# Reading an antibody interface with a cupin domain protein

The target is a cupin type-1 domain-containing protein from Pseudomonadota, possibly a single domain of it: MILHSFNGSTSAPSGCKPEDNYWLLVGQSGTALEPTNERSRVLVKFDVSVVGLGLHCHNPVENTLLILEGDLRDVEWKQHS

The starting binder is an antibody Fv: VH: QVQLQESGPGLVKPSETLSLTCTVSGFSVKHNELHWVRQAPGKGLEWLGVILRGGKTIYNTPFTSRLTISVDTSKNQFSLKLSSVTAADTAVYYCAREFQYYFDHWGQGTLVTVSS VL: EIVLTQSPDFQSVTPKEKVTITCRASQSVAKLLHWYQQKPDQSPKLLIKHATVLESGIPSRFSGSGSGTDFTLTINSLEAEDAATYYCQQTHSFPWTFGQGTKLEIK

Co-folded model of the target and the binder:
């Protein structure tokens, strides 16, 4: 799956602090580890390092974030292997 | 600039409905999850509830029968109604914006006194 | 419901001293524990998010530690403006809850 937006937007709001700029993850891929929760969020393990982008994670599983379901696309392009 | 401001009557009679509005600027109520918190005079903070994107609400257990949180996207406001109030509902009421599971901005708070 | 118990309820402290405030959760909240400062007649202000992350604009003398059930807010060199009430908050499970608060006064 791919993150196509964050909190309903593809770009950070004006004045966004670098450590809050989760919009840097837009376009990145990851794997859903758990079903959608009561807040319509999916636990996603990202392929890129979230901490490496200057952001932080708050879940017990490393490199995961709770992402709004509507921000995700299950877009699978057939890749040439 | 993100800003939240509570407004409404400062005095409400017992058994009536407490009604407050939070007017926001710098963000859209439609794309955010918005909370109400209260604090009785000299007491701690008490979470009341949240309205999620899409309009789903989650309320703290003691308030499930009396509390309604709603949004007005055209006015960029969200509101709280608490029915059947008693003196125990006297408090400062705060609206708050959630970002990544914490409150990054709070309104200034408005005192509501429940008295005959 | 997850109960957060803060310790101490009240502390009178000399400026420049190190202050430690604890928050214990009745069950694990992972890192979904946050600290707020509230001065008299003001709204709460975020200090520490996700247990350990200092909010931008907050002085570096504030720090947070912990995960799971045991959390600590530390003020390394107390200043006069730090006189306030401090609250922890868990956002792991609904209903969201706050600790009872720790009031900090200057001697």

The site is mostly loops. Target Glu38 and Arg39 lie in one of them, near the strand residues Arg41 and Leu66, and another carries His56, His58, Asn59 and Pro60. Target Phe6 and the helical Tyr22 and Trp23 offer aromatic surface. At the start, heavy-chain Glu33 forms salt bridges with target Arg39 and Arg41, and heavy-chain Glu98 also pairs with Arg39.

Numbering is sequential along each chain. All structures and binding effects here are inferred by computation, and none is measured. Each design is made from, and compared with, the best one so far, called the parent.

## The light-chain contacts and CDR-H3

Changing light-chain Ser56 to Ala, in CDR-L2, gives a predicted loss. The serine rests against target Lys17, and alanine lacks its hydroxyl, which may suit that charged neighbour. The new complex cannot be modelled reliably, so this explanation is tentative.

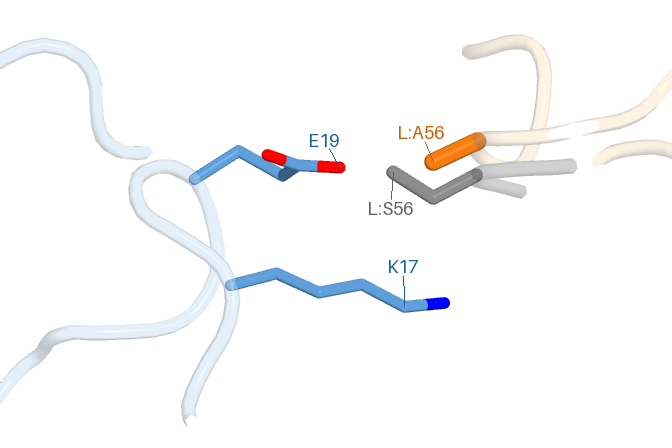
Light-chain Ser56 to Ala beside target Lys17 and Glu19, with the old side chain gray, the new one orange and target residues blue. In every panel, a dashed line is a polar contact in that particular model; the description keeps to bonds found in a majority of the models.

Heavy-chain Tyr101 to Arg, in CDR-H3, is paired with light-chain Lys31 to Arg, in CDR-L1, and predicted affinity falls sharply. In the parent, the tyrosine lies against target Arg39, Arg41, His58 and Leu66, while the lysine touches His58. No dependable structure emerges, but an added positive charge beside the target's arginines is a plausible problem.

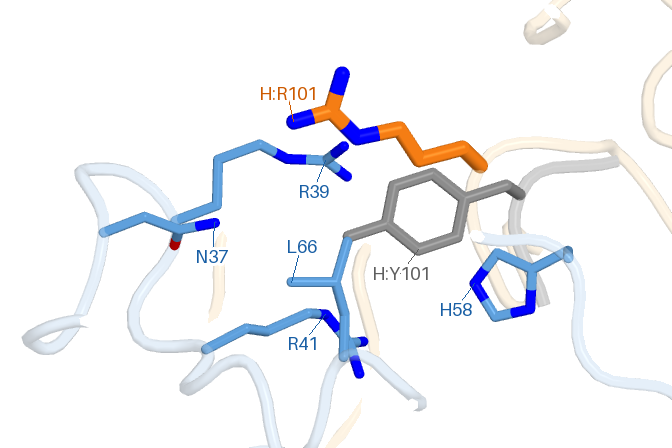
Heavy-chain Tyr101 to Arg, with target Asn37, Arg39, Arg41, His58 and Leu66.

A design combining light-chain Lys31 to Arg with light-chain Lys49 to Glu ranks far worse. Lys49, a framework residue, forms a salt bridge with target Asp20, so glutamate would turn attraction into repulsion. That seems more disruptive than exchanging one positive side chain for another beside target His58, although the binding geometry is uncertain and neither change is tested alone.

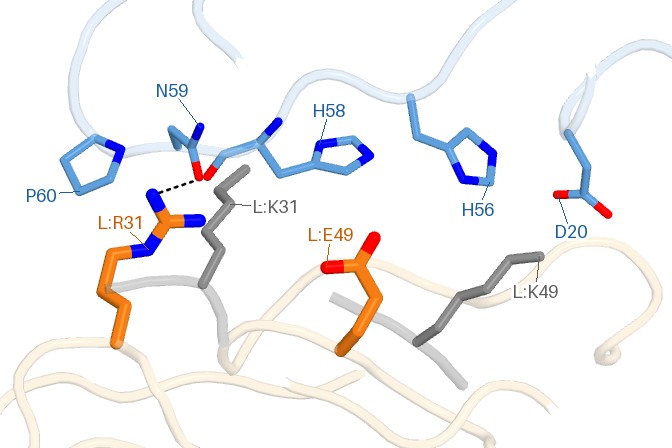
Light-chain Lys49 to Glu and Lys31 to Arg, with target Asp20, His56, His58, Asn59 and Pro60.

On its own, heavy-chain Tyr101 to Arg produces a large predicted loss. This change is therefore damaging even when light-chain Lys31 is untouched. The antibody again cannot be placed with confidence. The likely cost is the removal of an aromatic ring, compounded by repulsion from target Arg39 and Arg41.

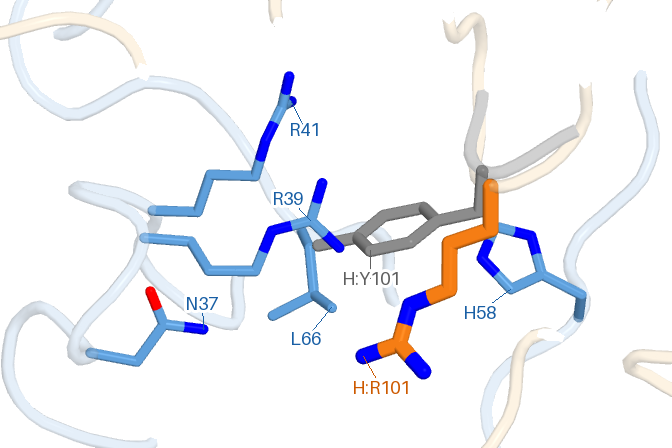
Heavy-chain Tyr101 to Arg among target Asn37, Arg39, Arg41, His58 and Leu66.

With heavy-chain Gln100 to Met, also in CDR-H3, predicted affinity rises sharply. Glutamine contacts target Tyr22, whereas methionine reaches Phe6 as well. A flexible, nonpolar side chain probably fits these aromatic rings better than a polar amide does. Elsewhere, light-chain Trp96 comes into contact with target Arg39. This design becomes the parent.

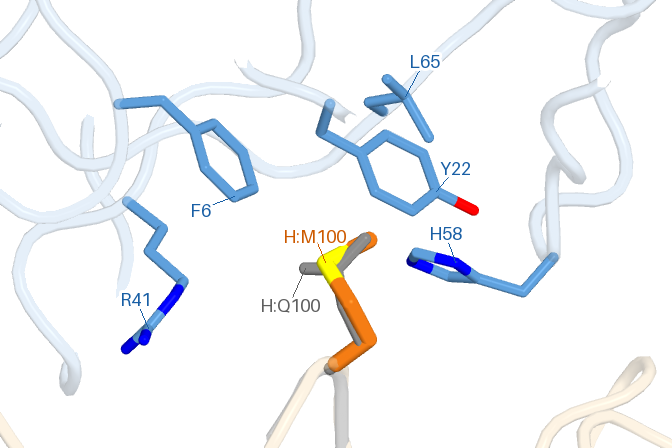
Heavy-chain Gln100 to Met, with target Phe6, Tyr22, Arg41, His58 and Leu65.

## CDR-L1, CDR-L3 and the aromatic patch

Light-chain Leu32 to Tyr and light-chain Phe94 to Met together bring a predicted gain. In CDR-L1, leucine touches target His58. Tyrosine keeps that contact, extends to Asn59 and Leu66, and hydrogen bonds to Asn59. In CDR-L3, methionine covers target Glu38 and Arg39 as phenylalanine does. Heavy-chain Tyr101 also shifts its packing from target His58 toward Arg39. The reach and hydroxyl of light-chain Tyr32 could explain the gain, but the pair cannot be separated. Both changes are carried forward.

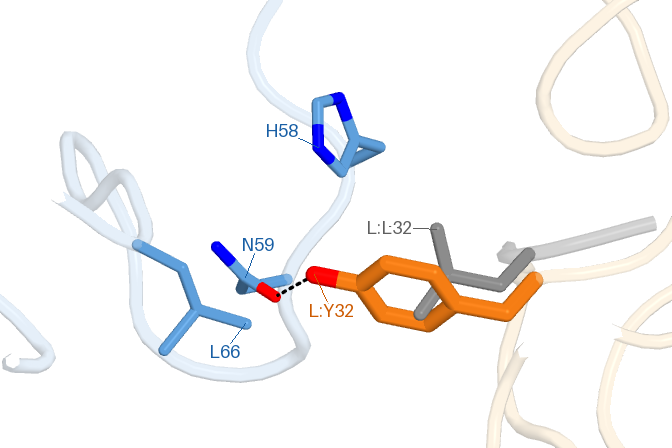
Light-chain Leu32 to Tyr, with target His58, Asn59 and Leu66.

Changing heavy-chain Phe99 to His makes the design far inferior by the score. This CDR-H3 phenylalanine sits against target Phe6, Asp20 and Trp23, while histidine only grazes Asn7, Asp20 and Trp23. A smaller, more polar ring apparently fills the patch poorly, and a new contact between heavy-chain Tyr101 and target Arg41 does not compensate.

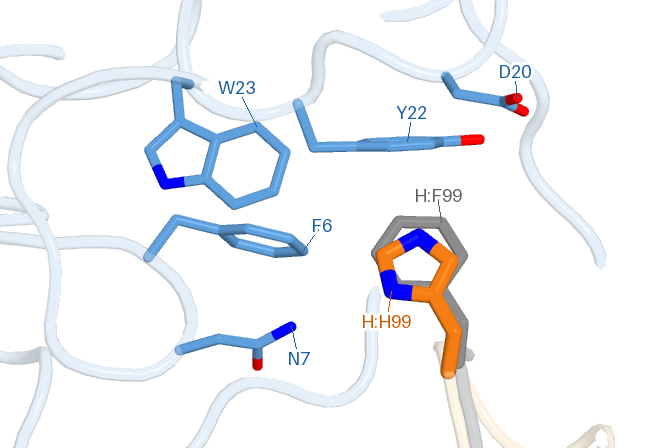
Heavy-chain Phe99 to His, with target Phe6, Asn7, Asp20, Tyr22 and Trp23.

The design with light-chain Val53 to Thr and light-chain Met94 to Gln ranks worse. Threonine preserves valine's contact with target His56 from CDR-L2, but glutamine makes only slight contact with target Glu38 and Arg39. Light-chain Tyr32 also loses target His58, while heavy-chain Tyr101 gains Arg41. Poorer packing by the polar glutamine is a reasonable suspect, though the threonine may contribute.

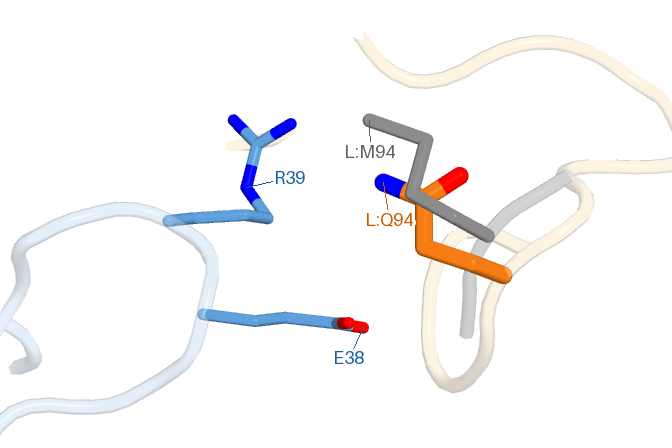
Light-chain Met94 to Gln beside target Glu38 and Arg39.

Heavy-chain Phe99 to Arg leads to a large predicted loss. The modelled complex is too uncertain to show what replaces the ring's contacts with target Phe6, Asp20 and Trp23. Arginine could in principle pair with Asp20, but this result and the histidine one suggest that a nonpolar ring matters more here.

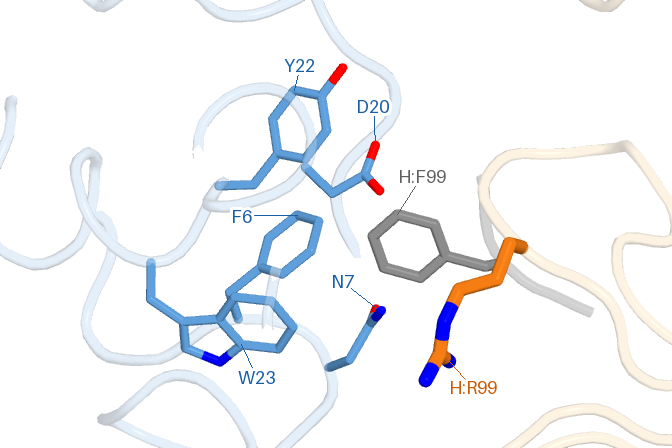
Heavy-chain Phe99 to Arg, with target Phe6, Asn7, Asp20, Tyr22 and Trp23.

## Around target Glu38, Arg39 and Arg41

When heavy-chain Lys56 to Tyr accompanies heavy-chain Tyr101 to Asp, predicted affinity falls steeply. The CDR-H2 lysine hydrogen bonds to the backbone of target Glu38, and its replacement finds no lasting partner. Tyr101 in this parent hydrogen bonds to target Asn37 and lies against Arg39 and Leu66, whereas aspartate scarcely reaches Arg39. Heavy-chain Glu98 gains a salt bridge with target Arg41, but complementary charge seems unable to repay what is lost at the changed positions.

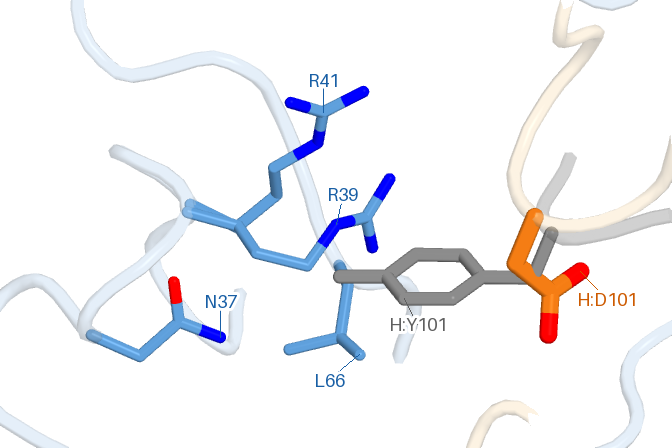
Heavy-chain Tyr101 to Asp, with target Asn37, Arg39, Arg41 and Leu66.

Heavy-chain Gly54 to Asp with light-chain Met94 to Val is superior by the score. The CDR-H2 glycine has no stable contact, while aspartate hydrogen bonds to target Ser40. Valine retains the packing against target Glu38 and Arg39, and its backbone hydrogen bonds to Glu38. In addition, heavy-chain His31 hydrogen bonds to the backbone of target Asn7, and heavy-chain Ile58 meets target Arg39. The antibody may be settling more closely around this loop, though neither change can take sole credit. Both enter the parent.

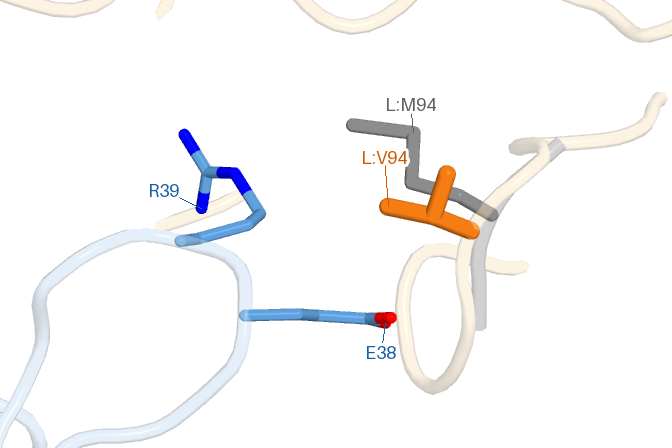
Light-chain Met94 to Val beside target Glu38 and Arg39.

Combining heavy-chain Glu33 to Asp with heavy-chain Tyr101 to Glu yields a predicted loss. The shorter acid in CDR-H1 keeps the salt bridges with target Arg39 and Arg41. Glutamate at 101 hydrogen bonds to target His58, but gives up tyrosine's hydrogen bond to Arg39 and its packing against Arg39, Arg41 and Leu66.

Elsewhere, heavy-chain Arg53 gains a salt bridge with target Asp71 and light-chain His50 a hydrogen bond to target His58, while heavy-chain His31 loses its bond to target Asn7. Designs with either charge at heavy-chain 101 rank below their parents, which points to the value of the ring, although only arginine is tested in isolation.

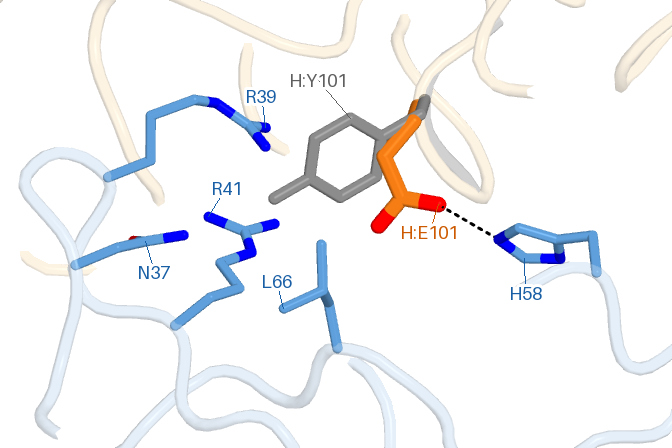
Heavy-chain Tyr101 to Glu, with target Asn37, Arg39, Arg41, His58 and Leu66.

## CDR-H2 and the light-chain loops

Heavy-chain Arg53 to Ile and light-chain Ala30 to Glu leave predicted affinity about the same. Isoleucine in CDR-H2 keeps arginine's contact with target Asn7 and adds Leu68. Glutamate in CDR-L1 rests on target Pro60, just as alanine does. Both positions may be tolerant, or their effects may cancel. The parent stays as it is.

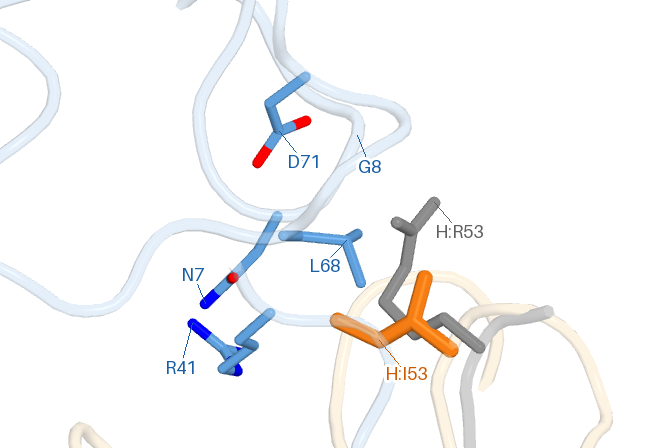
Heavy-chain Arg53 to Ile, with target Asn7, Gly8, Arg41, Leu68 and Asp71.

A design carrying light-chain Lys31 to Gln and light-chain Ser56 to Arg ranks roughly level with the parent. At position 31, either side chain only brushes target His58. Arginine at 56 still touches target Lys17 and forms a salt bridge with Glu19, but it loses serine's hydrogen bond to Lys17 and brings a positive charge close to that lysine. These effects plausibly offset each other, and neither change is kept.

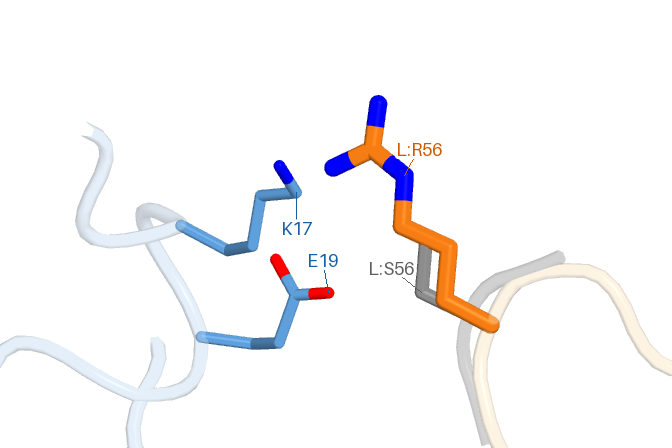
Light-chain Ser56 to Arg beside target Lys17 and Glu19.

Made alone, heavy-chain Arg53 to Ile is essentially neutral by the score. Isoleucine again touches target Leu68 as well as Asn7, and light-chain Glu55 gains a salt bridge with target Lys17. The contacts do not explain why these additions bring no predicted benefit. The parent retains its arginine.

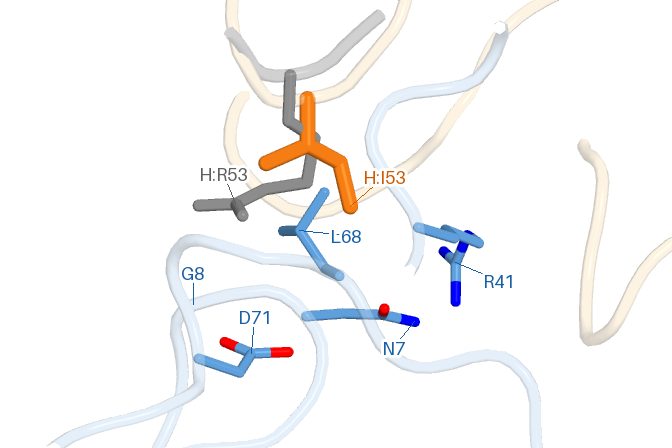
Heavy-chain Arg53 to Ile among target Asn7, Gly8, Arg41, Leu68 and Asp71.

## The whole interface

The best design overall carries heavy-chain Gly54 to Asp and Gln100 to Met, with light-chain Leu32 to Tyr and Phe94 to Val, the last by way of methionine. It ranks far better than the start, and its interface is predicted with confidence.

Its sequence is: VH: QVQLQESGPGLVKPSETLSLTCTVSGFSVKHNELHWVRQAPGKGLEWLGVILRDGKTIYNTPFTSRLTISVDTSKNQFSLKLSSVTAADTAVYYCAREFMYYFDHWGQGTLVTVSS VL: EIVLTQSPDFQSVTPKEKVTITCRASQSVAKYLHWYQQKPDQSPKLLIKHATVLESGIPSRFSGSGSGTDFTLTINSLEAEDAATYYCQQTHSVPWTFGQGTKLEIK

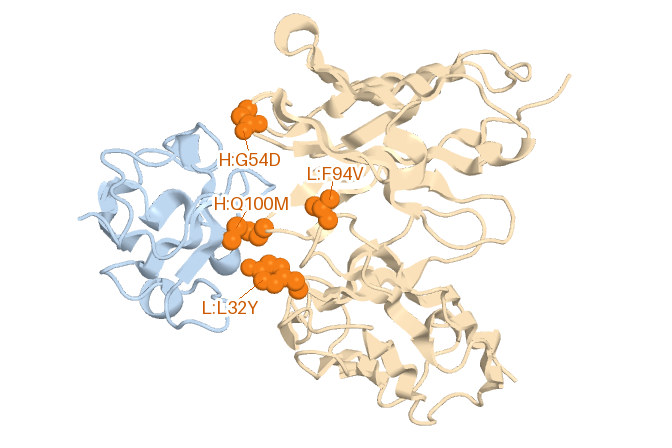
The final complex, with the target pale blue, the binder pale orange and the side chains that differ from the start as orange spheres.

The predictions favor a binder with large, mostly nonpolar side chains in CDR-H3. Heavy-chain Phe99 and Met100 cover the aromatic patch of target Phe6, Tyr22 and Trp23, while heavy-chain Tyr101 lies against target Arg39, Arg41 and Leu66. These preferences have the clearest support, because a single change at each position has a large computed effect.

Around that core, the favored design has light-chain Tyr32 hydrogen bonding to target Asn59, a compact, nonpolar light-chain Val94 against target Glu38 and Arg39, and heavy-chain Asp54 bonding to target Ser40. The evidence for these comes from paired changes. It also keeps complementary charges, with heavy-chain Glu33 and Glu98 facing the target's arginines and light-chain Lys49 facing target Asp20. Heavy-chain 53 accepts isoleucine, and light-chain 30 and 31 may also allow some variety.

The predictions argue against a charged or smaller polar residue at heavy-chain 99, a charge of either sign at heavy-chain 101, and alanine at light-chain 56. Less directly, they disfavor an acid at light-chain 49 and glutamine at light-chain 94. On this target, new polar contacts appear most useful when they leave the aromatic packing intact.